# Substitutions in a minibinder against a bacterial nuclear transport factor 2 family protein

The target is a nuclear transport factor 2 family protein from bacteria.

Target sequence: MRPDPAAGIARAQRYISRTPGSQGMVSTLSDFAARQQIEDVVVRMFVATDERDWATLKACFTDPFVLDMTSMVGGAPTSMTPGQVADAWAEGFKTLDHVHHQIGNLRTSVTGPAATVRCYGVALHHRGGITAADKTRRFVGTYELGLEMEAGNWRIAKLVFLLKFIDGNLSLESAS

Starting minibinder sequence: MADKSSFDEALEKLRIFRSKAKGPDSPEYKEFAKYVKNLSDDEKDFLRAMYDEFPFDGPDLEELFLKKKR

The structures and binding effects described here may be plausible, but all are computed and none has been measured.

1. D41G leaves predicted affinity about the same, so the starting design remains the parent. Asp41, in the binder's third helix, has no consistent contact with the target, and glycine only grazes target Ser174. The binder's Leu14 also settles against target Val73, without evident benefit. The aspartate side chain appears to contribute little.

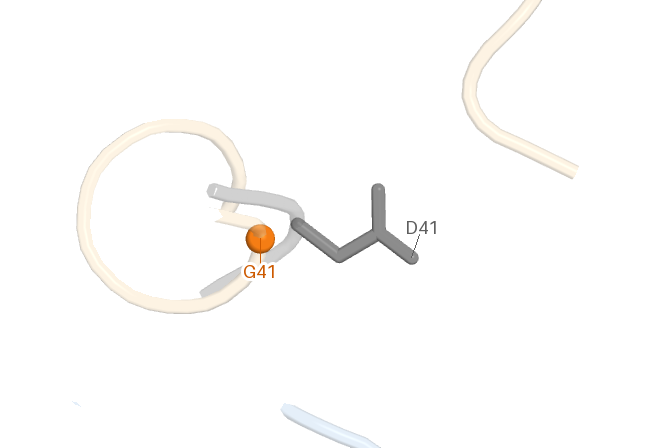
D41G, with no target residue near enough to draw; close-ups show the old side chain in gray, the new one in orange and target residues in blue. In every panel, a dashed line is a polar contact in that particular model; the text goes by what most predictions agree on, which may be fewer bonds.

2. R15E/D52E is a poorer predicted binder and is dropped. In the parent, Arg15 of the first helix hydrogen-bonds to the backbone of target Ser71 and Met72, while Asp52 of the third helix lies near the like-charged target Glu91. The mutant cannot be placed reliably on the target. Glutamate cannot donate hydrogen bonds as arginine does, and at 52 it preserves the negative charge, but the two effects cannot be separated.

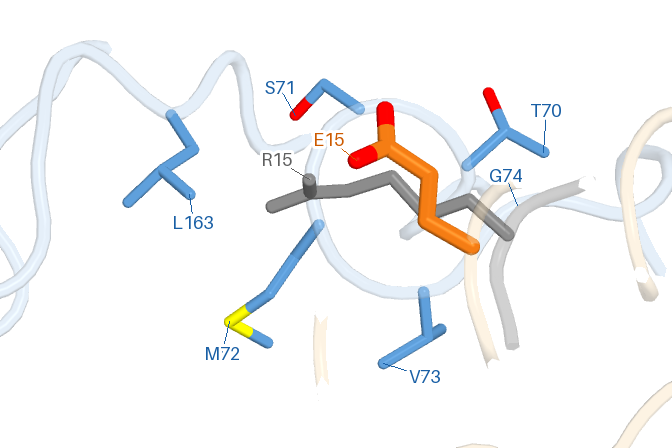
R15E beside target Ser71, Met72, Val73 and Gly74.

3. With L14I, predicted affinity falls sharply, and the parent is kept. Leu14, in the first helix, only brushes target Val73, and the mutant yields no dependable complex. So light a contact does not explain the loss. Isoleucine branches next to the backbone, which may disturb the helix or its packing within the binder.

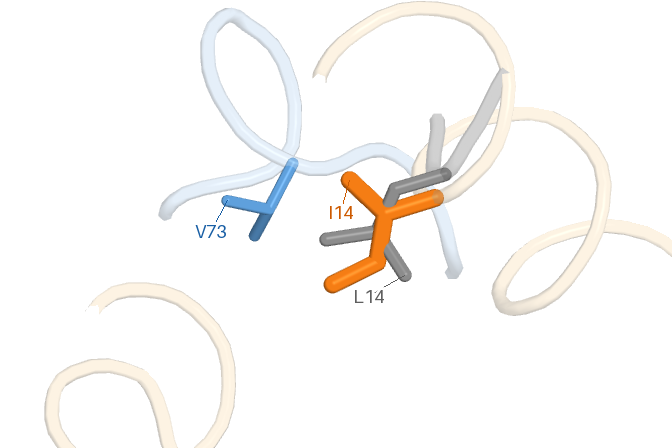
L14I near target Val73.

4. F7I is expected to be a weaker binder and is set aside. Phe7, early in the first helix, rests against target Leu170 and Ser171. With isoleucine, the binding arrangement becomes uncertain. Both side chains are hydrophobic, so the reach and broad face of the ring may be what this patch needs.

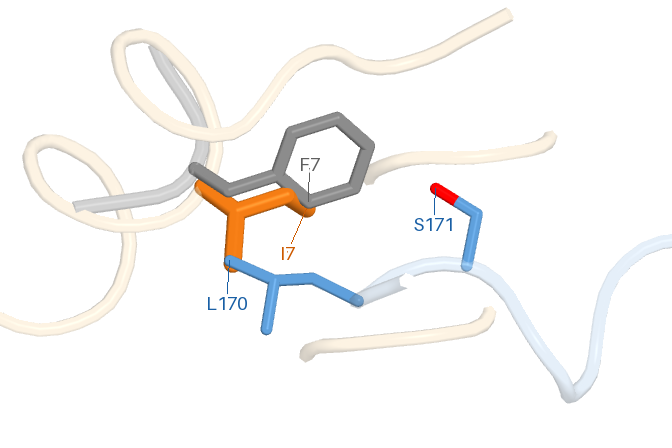
F7I with target Leu170 and Ser171.

5. R18Y lowers predicted affinity and is not retained. The binder's Arg18 extends from the first helix to lie along target Val73 and Gly74 and hydrogen-bond to the Val73 backbone. No trustworthy complex emerges with tyrosine. A flexible arginine can bend toward an exposed backbone carbonyl, a geometry that a rigid ring probably struggles to copy.

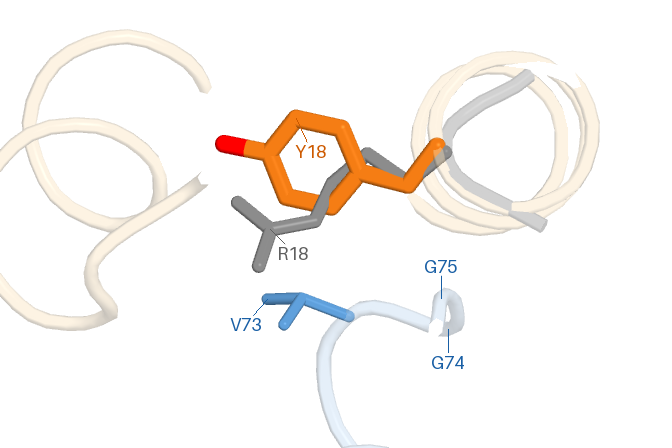
R18Y alongside target Val73, Gly74 and Gly75.

6. E53T is a far better predicted binder and becomes the parent. Glu53, at the end of the third helix, lies against target Phe93. Threonine keeps that contact, and its backbone now hydrogen-bonds to target Trp89, while the binder's Asp42 loses touch with target Ser171. A compact, uncharged residue plausibly fits these aromatic surroundings better than a long carboxylate, which is costly to shield from water.

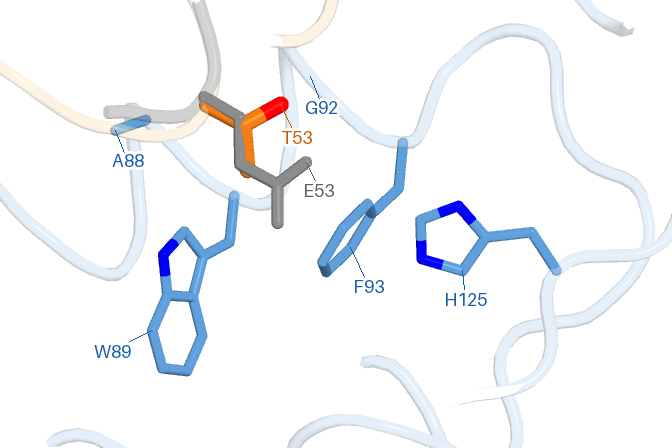
E53T among target Ala88, Trp89, Gly92, Phe93 and His125.

7. Predicted affinity falls with R15Y, so the E53T parent stands. Tyrosine still lies on target Val73 and Gly74, but it gives up both the packing and the backbone hydrogen bond that the binder's Arg15 has with target Met72. Further along the helix, Lys4 loses its hold on target Ile166, Asp167 and Leu170. This suggests that Arg15 helps seat the whole first helix.

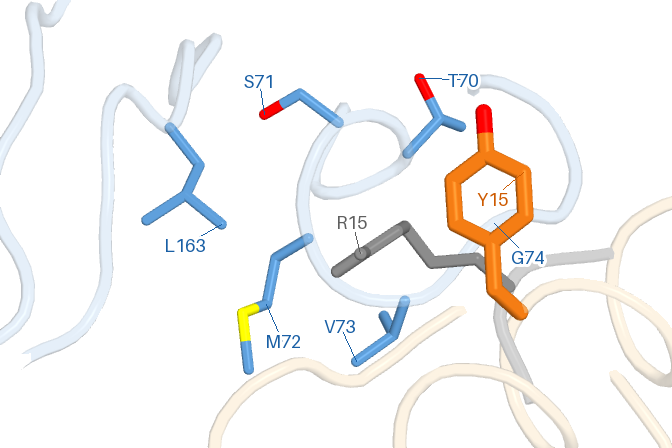
R15Y next to target Ser71, Met72, Val73 and Gly74.

8. M50Y is expected to be a much weaker binder and is discarded. Met50, in the binder's third helix, nestles against target Phe139, and the mutant has no convincing bound position. Methionine is slim and flexible enough to mold itself to a hydrophobic surface. Tyrosine's ring and hydroxyl may be too bulky or too polar for the space.

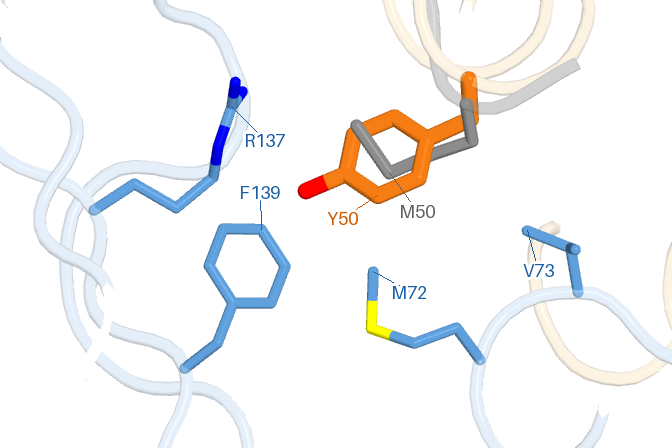
M50Y with target Met72, Val73, Arg137 and Phe139.

9. D42L makes a poorer predicted binder and is not carried forward. Asp42, near the start of the third helix, touches target Ser174, whereas leucine meets target Ser171. The binder's Asp45 trades packing on target Glu173 for a hydrogen bond to Ser174, Met50 gains target Val73, and Lys4 slips from target Asp167 and Leu170. Two polar serines probably offer little reward for a hydrophobic side chain.

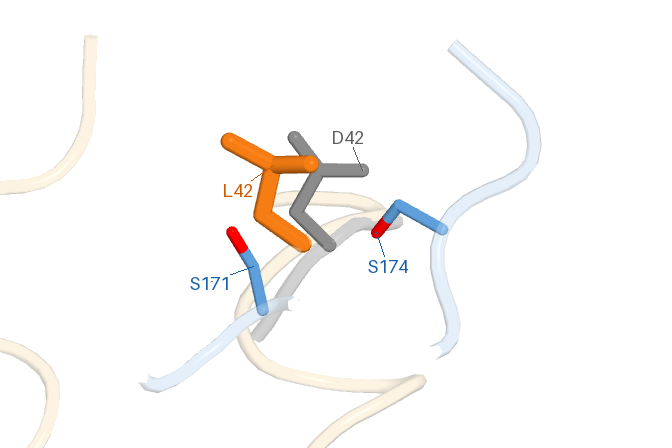
D42L near target Ser171 and Ser174.

10. With T53Q, predicted affinity falls, and threonine stays. Glutamine preserves the backbone hydrogen bond to target Trp89 and the contact with Phe93, and adds packing and a hydrogen bond at target Gly92. However, the binder's Lys4 parts from target Asp167 and Leu170, and its Phe46 from target Arg137. Since both glutamine and glutamate trail threonine, small size seems to matter here, beyond the removal of charge.

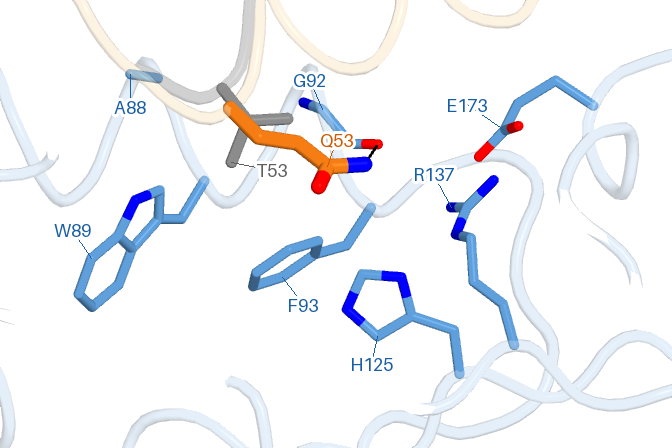
T53Q amid target Trp89, Gly92, Phe93 and Arg137.

11. L14V/F54M causes a steep fall in predicted affinity and is dropped. In the current parent, Leu14 touches target Val73, and Phe54, in the loop after the third helix, covers target Met69, Met72 and Val73. The mutant cannot be positioned with any certainty. Valine repeats the branching of the earlier isoleucine, and methionine removes a ring from a hydrophobic cluster, so either could be responsible.

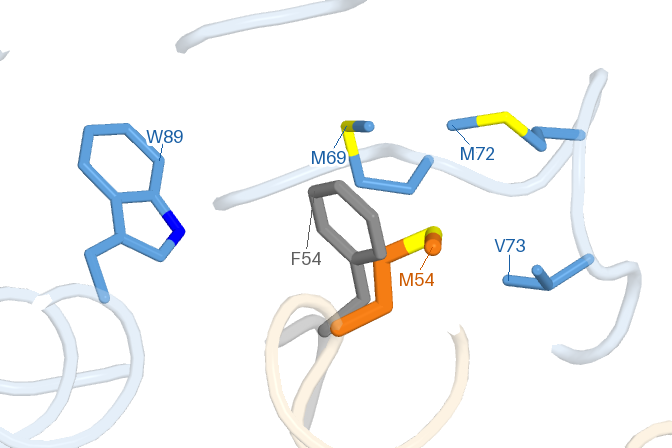
F54M against target Met69, Met72, Val73 and Trp89.

12. M1H/F46L is a far poorer predicted binder, and the parent is unchanged. The binder's terminal Met1 makes no lasting contact, whereas Phe46 of the third helix lies against target Arg137 and Leu170. No reliable complex is obtained. An aromatic ring can pair with both arginine and a hydrophobic neighbor, making F46L the likelier cause, although it is not tested alone.

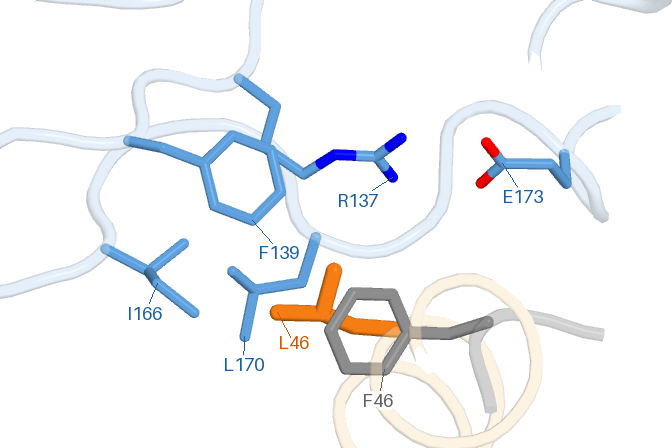
F46L with target Arg137, Phe139, Ile166, Leu170 and Glu173.

13. For D45Y/A49H, predicted affinity is essentially unchanged, and neither substitution is adopted. Both original residues sit in the third helix and touch target Glu173. Tyr45 extends to target Ser174, while His49 reaches target Phe93 and hydrogen-bonds to Arg137, Glu173 and the Gly92 backbone. Meanwhile, the binder's Phe46 loses Arg137 and its Lys4 loses target Asp167. The new bonds may merely offset these losses and the cost of displacing water.

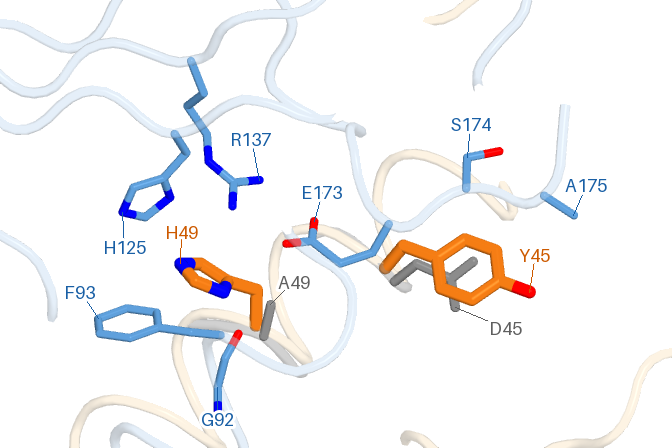
A49H and D45Y with target Gly92, Phe93, Arg137, Glu173 and Ser174.

14. R18L/D45E is expected to be a far weaker binder and is set aside. Leucine cannot make Arg18's hydrogen bond to the target Val73 backbone and only skims Val73, Gly74 and Gly75. Glu45 gives up target Glu173 for a faint contact with Ser174. The binder's Lys4 and Phe46 also lose contacts, despite gains elsewhere. The result agrees with R18Y in favoring arginine, though D45E may share the blame.

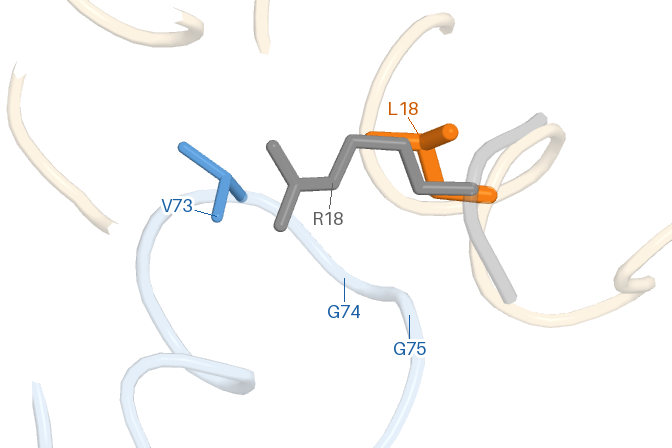
R18L beside target Val73, Gly74 and Gly75.

15. Predicted affinity rises with L14F/D52T, and this mutant, which retains E53T, becomes the parent. Phe14 meets target Val73 as leucine does, but with a larger side chain. Thr52 stays against target Glu91, adds Gly92 and removes the meeting of two negative charges. The binder's Met50 also reaches Val73. Relief of repulsion and fuller hydrophobic packing are both reasonable explanations, and neither substitution can be credited alone.

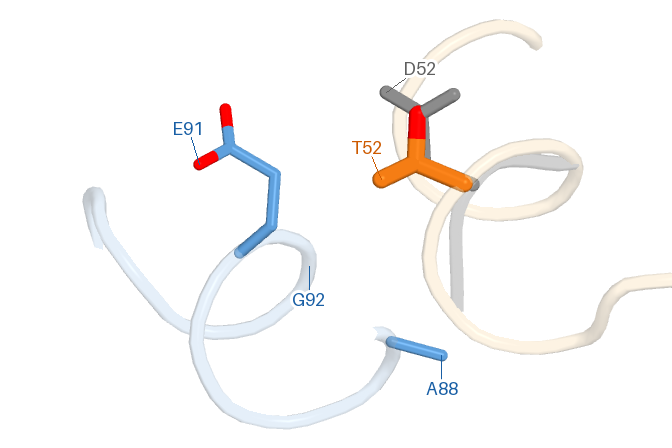
D52T next to target Ala88, Glu91 and Gly92.

16. D45N is neither a better nor a poorer predicted binder to any clear degree, so the parent stays. Asparagine rests on target Glu173 just as the binder's Asp45 does. Removing a negative charge beside a glutamate might seem helpful, but water may already screen the pair at this site.

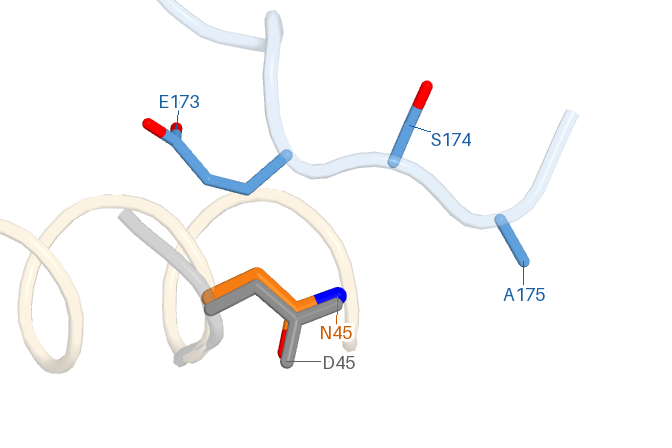
D45N near target Glu173, Ser174 and Ala175.

17. With F46M/D57R, predicted affinity falls steeply, and the mutant is discarded. Met46 keeps target Leu170 but loses Arg137, which the binder's Met50 now touches. Arg57, in the loop after the third helix, lies against target Thr78, which aspartate only grazes, and the binder's Lys4 loses Leu170. A second large loss on replacing Phe46 points toward its ring, although D57R could contribute.

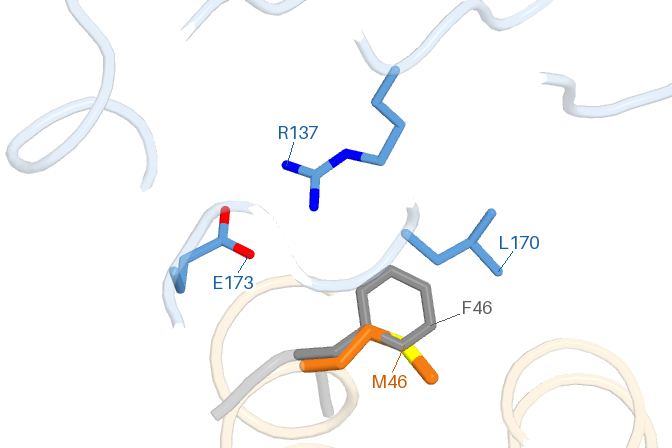
F46M with target Arg137, Leu170 and Glu173.

The best design overall is L14F/D52T/E53T. It has a confidently modelled interface and is expected to be a much stronger binder than the starting design.

Final sequence: MADKSSFDEALEKFRIFRSKAKGPDSPEYKEFAKYVKNLSDDEKDFLRAMYTTFPFDGPDLEELFLKKKR

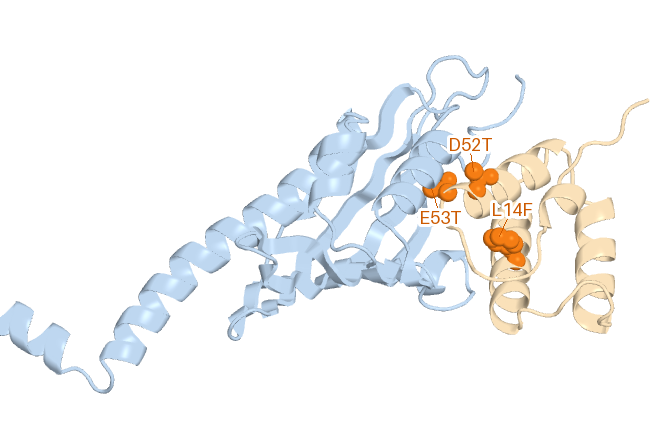
The final complex, with the target in pale blue, the binder in pale orange and the side chains that differ from the start as orange spheres.

Against this target, the predictions favor small, uncharged residues where the binder's third helix ends beside target Trp89 through Phe93. Threonine at 53 has the clearest support, outperforming both glutamate and glutamine. Threonine at 52, which avoids a like charge beside target Glu91, is favored as a pair with Phe14.

On the first helix, they favor arginines at 15 and 18 to hydrogen-bond with the target backbone from Ser71 to Val73, and a large hydrophobic residue at 14, avoiding isoleucine and probably valine. Lys4 is worth keeping against target Ile166, Asp167 and Leu170, since its contacts fade in several poorer predicted binders, though it is never substituted itself.

For hydrophobic packing, the predictions favor Phe7 against target Leu170 and a flexible Met50, rather than tyrosine, against target Phe139. They also favor Phe46 by target Arg137 and Leu170, and Phe54 on target Met69, Met72 and Val73, although the evidence for these two comes only from double mutants. Binder positions 41, 45 and 49 tolerate some change without gain, while leucine at 42 is best avoided. Extra hydrogen bonds bring no predicted benefit in the mutants that also lose the established contacts of Lys4 and Phe46.